Side-chain changes in a nanobody modelled against a Streptomyces MerR-type domain

The starting design was a 117-residue nanobody that lay across the helices and N-terminal segment of its target, an HTH merR-type domain-containing protein from Streptomyces. All structures were computed, and every binding outcome is a prediction drawn from those models, not a measurement.

Target sequence: MSDPEPTTWTIAEVAEYIGAASTDSARRTLSRWGVRATGREPGRGGASLYDREQVRTAKAARPGRGARSDLKKT

Starting nanobody: QVQLVESGGGLVQAGGSLRLSCAASGITGKLLSMAWYRQDPGKQRALVARINFDGRAYYDDSVKGRFTISRDNAKNTVHLQMNSLKPEDTAVYYCNAFRISTDRDYWGQGTQVTVSS

The two are predicted to dock like this:
């Protein structure tokens, strides 16, 4: 892995970033966006890890939150 | 304007302790995660400890049981309590935070920790 941390987020961080009500809701949203976990935190009960840029890109591409008409023309 | 300012580094004998602090000023939005990284000469920065907004912490295996990360969300500060220090802990330590409203990482300038044998 050549990129330095913090290039990954836990599911809890994703939930906060996208404004989901729970980690379960965030997982469902990520699944609908086609964003898959890339790993888990080390240790017992480690949380699923996601690529930060994939989450940010998927959020930006969604109607109503990430798609603005002024950005589409540039 | 978000600025991260580290403090608490210095020279200490092996077995000693230091407490690093990082204050984020100019914050009008929420910080998602805050972390401490270390950088050895000629190497890339490596994660030492990370603490989520909800207080859940992650530690590199090399520091588990010796270091404790904590944060104060009201003041947007993060601390690293470094106990039982070893010479191999010698490095420049950087504070890192991600700000949701700007969708960007912020880094401190670094604070030197030197552990003598």
């Amino acid at each position: 892995m050549s990129d330095p941390e913090p290039t990954t987020w836990t599911i809890a961080e994703v939930a906060e970033y996208i404004g989901a009500a729970s980690t379960d809701s965030a997982r469902r949203t990520l699944s609908r966006w086609g964003v898959r976990a890339t790993g888990r935190e080390p240790g017992r009960g480690g949380a699923s890890l996601y690529d930060r840029e994939q989450v940010r890109t998927a959020k930006a591409a969604r109607p109503g939150r990430g798609a603005r008409s002024d950005l589409k023309k540039t | 304007q978000v600025q991260l300012v580290e403090s608490g580094g210095g020279l200490v004998q092996a077995g000693g302790s230091l407490r690093l602090s990082c204050a984020a000023s100019g914050i009008t939005g929420k910080l998602l995660s805050m972390a401490w990284y270390r950088q050895d000469p000629g190497k890339q920065r490596a994660l030492v400890a990370r603490i989520n907004f909800d207080g859940r912490a992650y530690y590199d295996d090399s520091v588990k049981g010796r270091f404790t990360i904590s944060r104060d969300n009201a003041k947007n500060t993060v601390h690293l309590q470094m106990n039982s220090l070893k010479p191999e802990d010698t490095a420049v330590y950087y504070c890192n935070a991600f700000r949701i409203s700007t969708d960007r990482d912020y880094w401190g300038q670094g604070t030197q920790v030197t552990v003598s044998s």

Numbering runs sequentially along each chain, without an antibody scheme. In the binder's CDR1, Lys30 formed a salt bridge with target Glu16, Ser33 hydrogen-bonded to target Glu13, and Leu32 rested against both glutamates and target Trp9. In CDR2, Asn52 touched target Glu13, while Arg50 and Arg56 hydrogen-bonded to the target backbone at Thr8 and Gly45, respectively. In CDR3, Phe98 lay against target Trp9, Tyr17 and Arg52, Asp103 engaged target Tyr17 and Arg56, and Asp105 paired with target Arg52. Framework residues Tyr37 and Trp107 met target Pro6. Each trial was built on, and compared with, the best design so far, called the current lead.

Trial 1 combined R56K, Y58F and D105Y, and the modelled interface held about level. Binder Tyr105 traded the salt bridge with target Arg52 for contact with target Glu5, Pro6 and Arg52 and a hydrogen bond to Trp9. However, binder Lys56 lost the bond to target Gly45, Phe58 made no lasting contact, and Arg50 released the target backbone. Gains and losses may have cancelled, and the starting design remained the current lead.

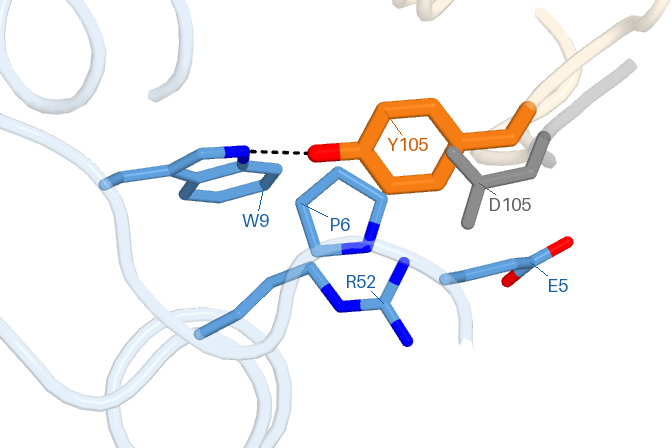
D105Y beside target Glu5, Pro6, Trp9 and Arg52, with the old side chain in grey, the new one in orange and target residues in blue. Dashes in these pictures mark polar contacts in a single prediction; some don't hold up in repeat predictions, and the text doesn't count them.

In trial 2, L32F and D103T made the modelled interface deteriorate. The variant could not be placed reliably, so any explanation rests on the old contacts. Binder Asp103 had hydrogen-bonded to target Tyr17 and paired with target Arg56, a charge pairing that threonine cannot supply. Phenylalanine may also have fitted the space of binder Leu32 poorly.

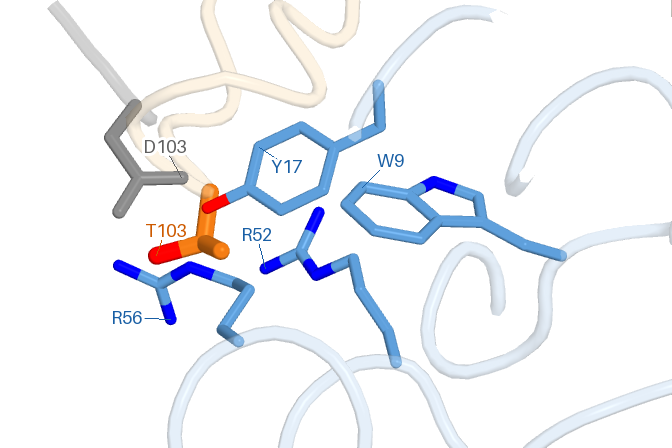
D103T near target Trp9, Tyr17, Arg52 and Arg56, with the variant laid onto the earlier pose.

Trial 3 paired L32H with F98L, and the modelled interface deteriorated. No dependable arrangement emerged. Both original binder residues had leaned on target Trp9, so a more polar residue at 32 and a smaller one at 98 plausibly eroded the nonpolar cover over that ring.

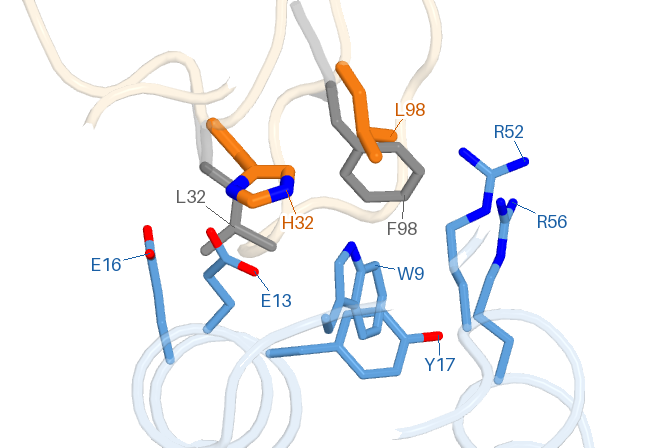
L32H and F98L with target Trp9, Glu13, Glu16, Tyr17, Arg52 and Arg56.

With K30S and S33F in trial 4, the modelled interface also deteriorated, leaving the binder's position uncertain. Binder Ser30 could not replace lysine's salt bridge to target Glu16, and Phe33 put a nonpolar ring where serine had hydrogen-bonded to target Glu13. Either loss could have been responsible.

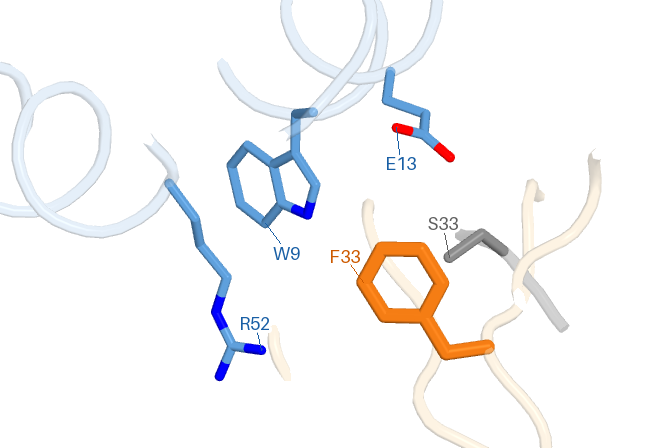
S33F with target Trp9, Glu13 and Arg52.

Trial 5 introduced N52M, D54T and A57I, and the modelled interface improved greatly. Binder Met52 kept the contact with target Glu13, while Thr54 touched and hydrogen-bonded to that glutamate, where Asp54 had made no stable contact. Replacing a negative charge near Glu13 with a hydroxyl may have helped, though the changes were not separated. Binder Ile57 made no steady contact.

The pose also shifted. Binder Phe53 reached target Glu13, and binder Arg56 now formed a salt bridge with it, lay along target Thr10 and bonded to the Thr8 backbone. Binder Arg50 moved its hydrogen bond to the backbone of target Pro6 and came near the like-charged target Arg52. This variant became the current lead.

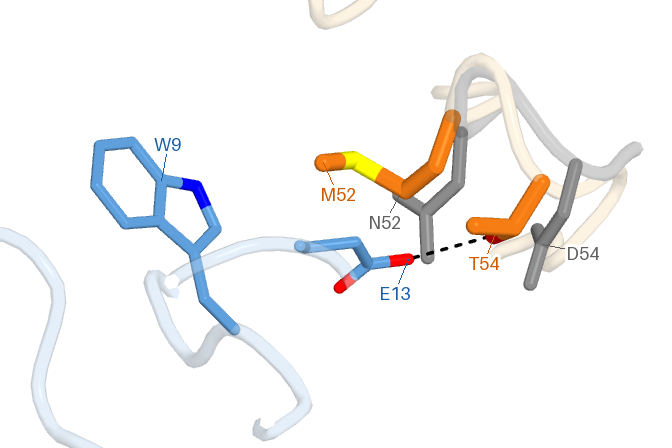
N52M and D54T with target Trp9 and Glu13, the old binder laid onto the new pose.

Trial 6 tested R56S and D105S, and the modelled interface deteriorated sharply. The binder found no well-defined position. Its Arg56 had paired with target Glu13 and its Asp105 with target Arg52, and short, neutral serines could maintain neither salt bridge, which probably contributed.

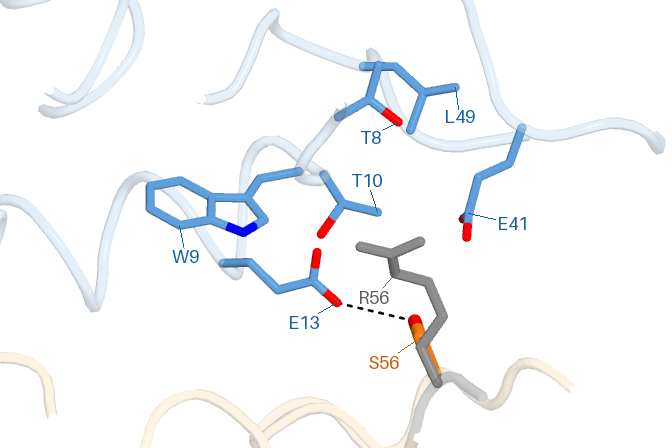
R56S with target Thr8, Trp9, Thr10, Glu13, Glu41 and Leu49.

After F53W, D103P and D105N in trial 7, the modelled interface deteriorated severely, and no trustworthy complex was obtained. The CDR3 changes removed the charges facing target Arg56 and Arg52, and proline would also constrain the loop, whose backbone had bonded to target Arg56. Binder Trp53 added bulk where phenylalanine had met target Glu13 and Glu16. Their separate effects were unresolved.

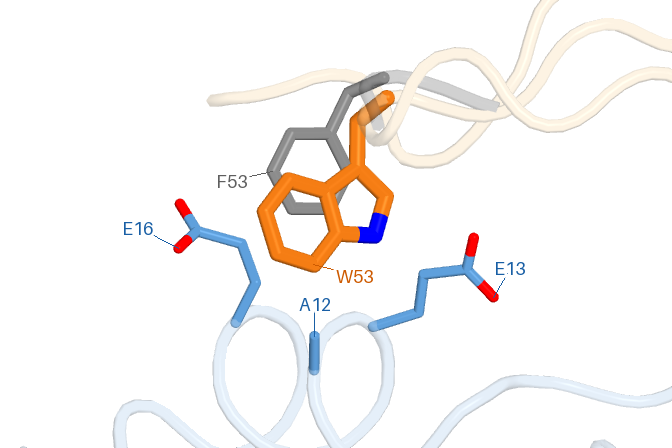
F53W near target Ala12, Glu13 and Glu16, with the variant laid onto the earlier pose.

In trial 8, K30R, M52T and T54R led to a large deterioration of the modelled interface. The placement was unreliable, even though arginines might seem suited to target Glu16 and Glu13. Binder Met52 and Thr54 had both fitted against Glu13, and shortening one while greatly lengthening the other may have spoiled that fit.

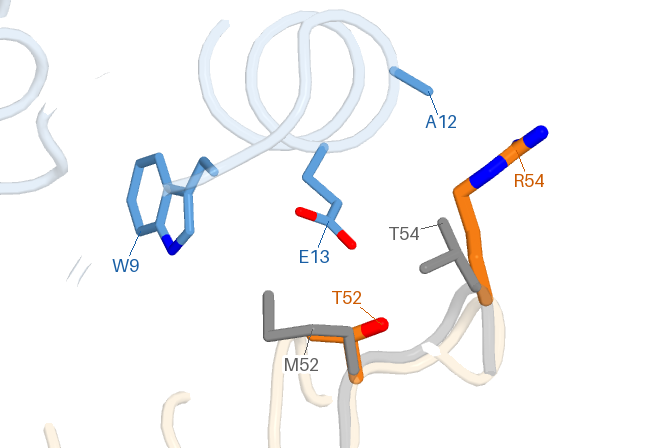
T54R and M52T near target Trp9, Ala12 and Glu13, with the variant laid onto the earlier pose.

Trial 9 brought in F53Y and D103H, and the modelled interface deteriorated markedly. With no settled pose to inspect, one likely cause was that binder His103 lacked the negative charge that had paired with target Arg56. The added hydroxyl of binder Tyr53, near target Glu13 and Glu16, could not be excluded.

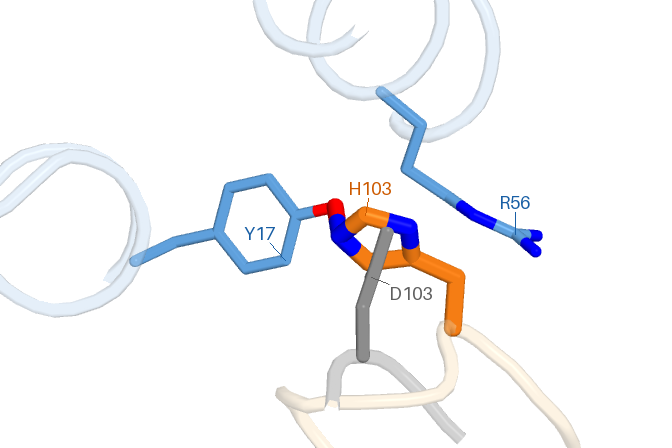
D103H with target Tyr17 and Arg56.

Trial 10 made the single change F98D, and the modelled interface deteriorated steeply. The binder no longer docked convincingly. Its Phe98 had lain against target Trp9, Tyr17 and Arg56. A small, charged aspartate is costly to bury and offers little surface to aromatic rings, suggesting that this site needed nonpolar bulk despite the nearby arginine.

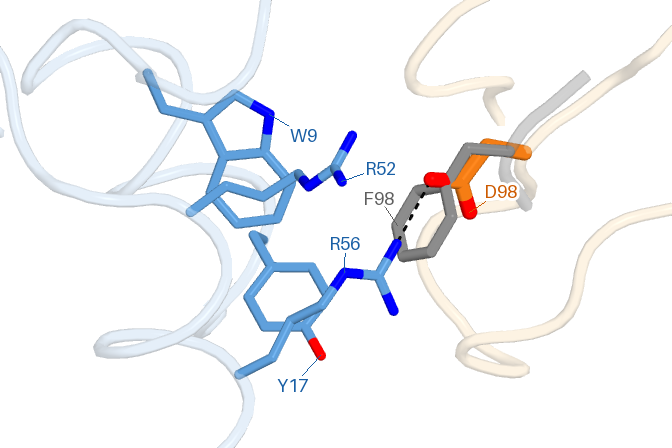
F98D with target Trp9, Tyr17, Arg52 and Arg56.

When trial 11 applied F53N, R56Y and F98Y, the modelled interface deteriorated greatly and the pose became indeterminate. Binder Tyr56 could not form a salt bridge to target Glu13, and Asn53 gave up the ring beside Glu13 and Glu16. Binder Tyr98 stayed aromatic but brought a hydroxyl towards target Trp9 and Tyr17. None could be blamed individually.

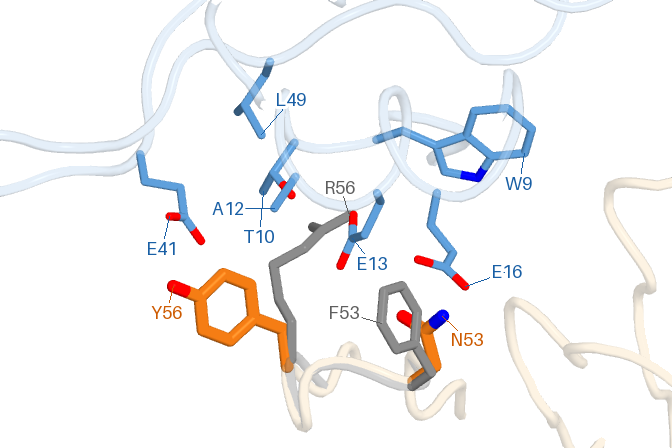
R56Y and F53N near target Trp9, Thr10, Ala12, Glu13, Glu16, Glu41 and Leu49, with the variant laid onto the earlier pose.

In trial 12, K30I and M52N caused the modelled interface to deteriorate. Binder Ile30 still touched target Glu16 but lost the salt bridge, and Arg50 lost its bond to target Pro6. Binder Asn52 gained a hydrogen bond to target Glu13, and binder Arg56 gained a salt bridge to target Glu41. These new polar contacts apparently did not repay the losses.

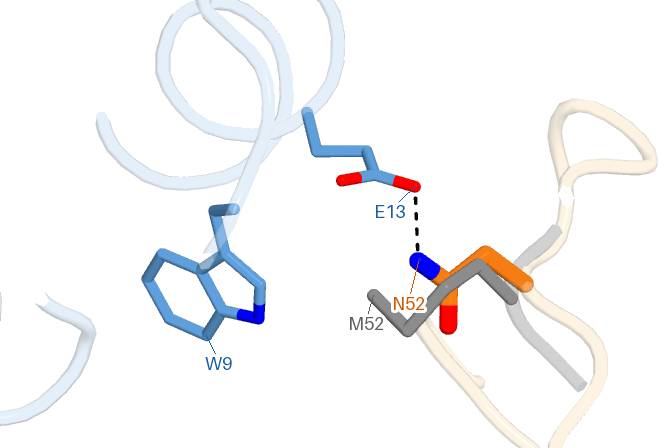
M52N with target Trp9 and Glu13.

Trial 13 combined F53P and R56K, and the modelled interface deteriorated heavily. No credible placement resulted. Lysine kept the charge at binder position 56 but lacks the forked guanidinium group that may have let arginine reach both target Glu13 and the Thr8 backbone. Proline at binder position 53 might equally have distorted CDR2.

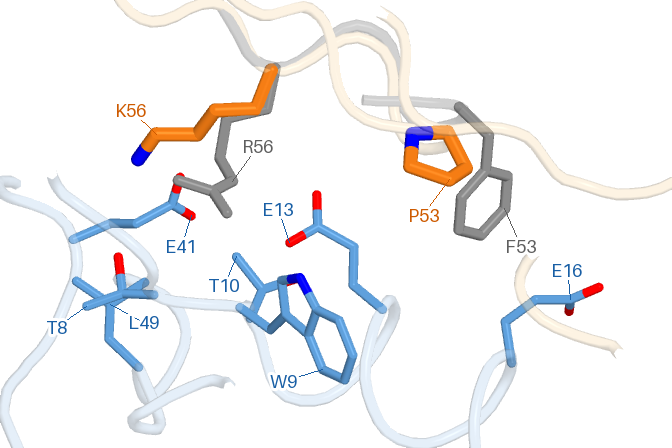
R56K and F53P near target Thr8, Trp9, Thr10, Glu13, Glu16, Glu41 and Leu49, with the variant laid onto the earlier pose.

With R50W and R56F in trial 14, the modelled interface deteriorated substantially, and the binder's orientation was unresolved. Its two arginines had hydrogen-bonded to the target backbone at Pro6 and Thr8, and one had paired with Glu13. Bulky rings probably could not reproduce this, even though tryptophan removed the like charge near target Arg52.

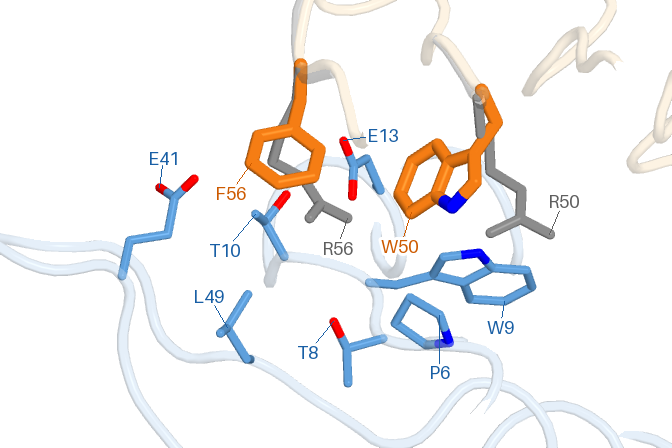
R56F and R50W near target Pro6, Thr8, Trp9, Thr10, Glu13, Glu41 and Leu49, with the variant laid onto the earlier pose.

Trial 15 introduced S33E and Y58W, and the modelled interface improved. Binder Ser33 had no stable contact in the current lead, whereas the longer, acidic Glu33 hydrogen-bonded to target Trp9 and lay against target Arg52 in a salt bridge. Binder Trp58 extended tyrosine's contact with target Pro6 to Glu5, and Arg50 regained its bond to target Thr8. These gains seemingly outweighed some lost packing on target Glu13 and Glu16, and both changes entered the current lead.

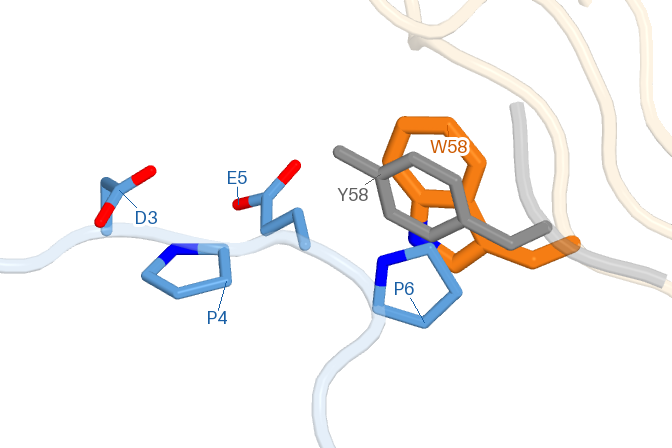
Y58W with target Asp3, Pro4, Glu5 and Pro6.

Trial 16 tested T54Y, R56K and D103T, and the modelled interface deteriorated drastically. The complex had no reliable geometry. Binder Thr54 and Arg56 had both held target Glu13, while Asp103 had held target Tyr17 and Arg56, so the changes probably disturbed two separate anchors at once.

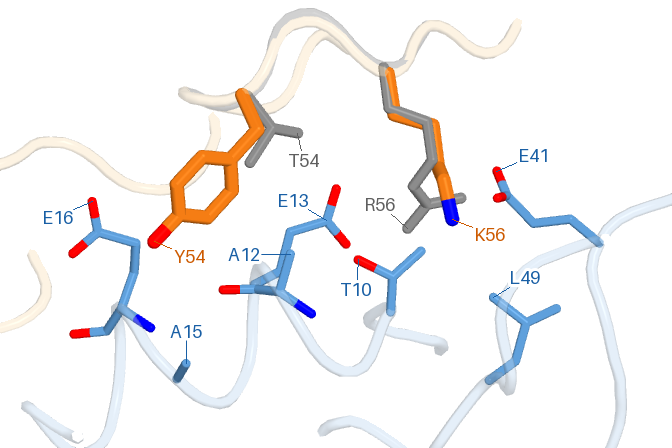
R56K and T54Y near target Thr10, Ala12, Glu13, Ala15, Glu16, Glu41 and Leu49, with the variant laid onto the earlier pose.

In trial 17, R50S, F53Q and D105G produced a large deterioration in the modelled interface. Binder Ser50 lost arginine's hydrogen bonds to the backbone of target Pro6 and Thr8, Gly105 lost the salt bridge to target Arg52, and Glu33 lost its bond to target Trp9. Neither phenylalanine nor glutamine at binder position 53 made a lasting contact, so the two shortened side chains were the likelier causes.

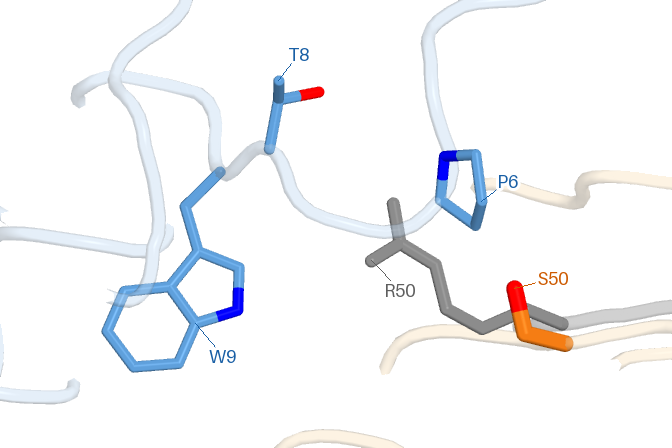
R50S with target Pro6, Thr8 and Trp9.

Trial 18 made D105Y alone, and the modelled interface improved. Binder Tyr105 replaced the salt bridge to target Arg52 with a hydrogen bond and close packing, and Leu32 regained contact with target Glu13. Binder Glu33 no longer lay against Arg52 but still supplied a counter-charge, which may explain why a ring served better here than another acid. The same change had brought no net gain in trial 1, with different companions and an earlier pose. It now joined the current lead.

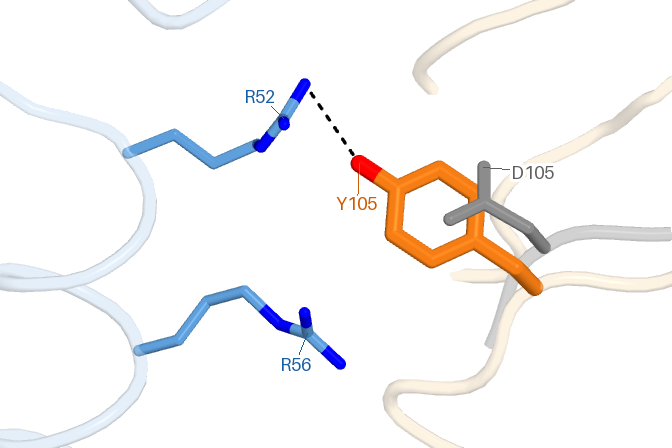
D105Y with target Arg52 and Arg56.

With I57T, W58Y and Y105D in trial 19, the modelled interface deteriorated. Binder Asp105 recovered its salt bridge but gave up tyrosine's packing on target Arg52, reversing the preceding gain. Binder Tyr58 lacked tryptophan's contact with target Pro6, and Leu47 and Arg50 also stopped resting on that proline, although Arg50 reached target Thr7. Binder Ile57 had only grazed target Asp3, so contacts said little about its replacement.

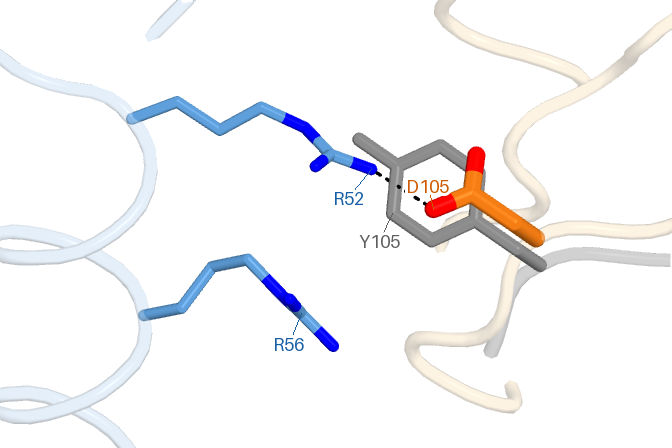
Y105D with target Arg52 and Arg56.

The best design overall came from trial 18 and carried S33E, N52M, D54T, A57I, Y58W and D105Y. Its modelled interface was confidently placed and greatly improved over the start.

Final nanobody: QVQLVESGGGLVQAGGSLRLSCAASGITGKLLEMAWYRQDPGKQRALVARIMFTGRIWYDDSVKGRFTISRDNAKNTVHLQMNSLKPEDTAVYYCNAFRISTDRYYWGQGTQVTVSS

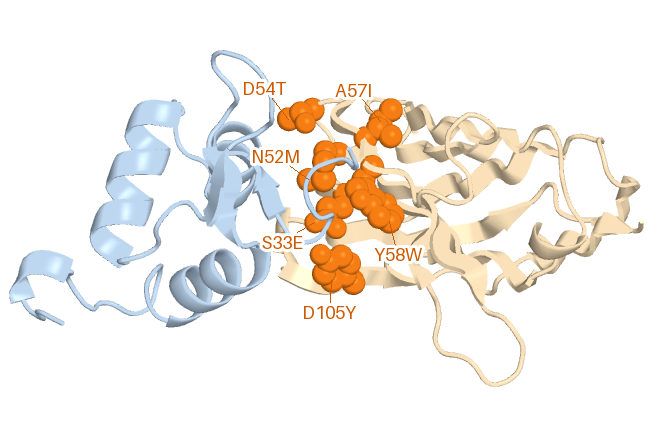
The whole final complex, with the target in pale blue, the binder in pale orange and side chains that differ from the start as orange spheres.

The predictions favoured nonpolar cover over the target's rings, bordered by well-placed polar groups. Binder Phe98 lay against target Trp9 and Tyr17, supported by Leu32 and Ile100, respectively, while Trp58 and Leu47 covered target Pro6. On the acidic helix, the models favoured binder Met52, the hydroxyl of Thr54 and the charge of Arg56 around target Glu13, with Lys30 opposite target Glu16. Binder Arg50 and Arg56 supplied long hydrogen-bond donors to the target backbone. Target Arg56 was matched by an acid at binder position 103, and target Arg52 by an acid at 33 together with tyrosine at 105.

The clearest predicted liability was an aspartate in place of binder Phe98. The models also disfavoured variants that removed binder Asp103 or Arg50, or replaced binder Arg56 after the pose shifted, even with lysine. Those changes always came in combination, so they argued for preserving the network as a whole more strongly than for any single residue.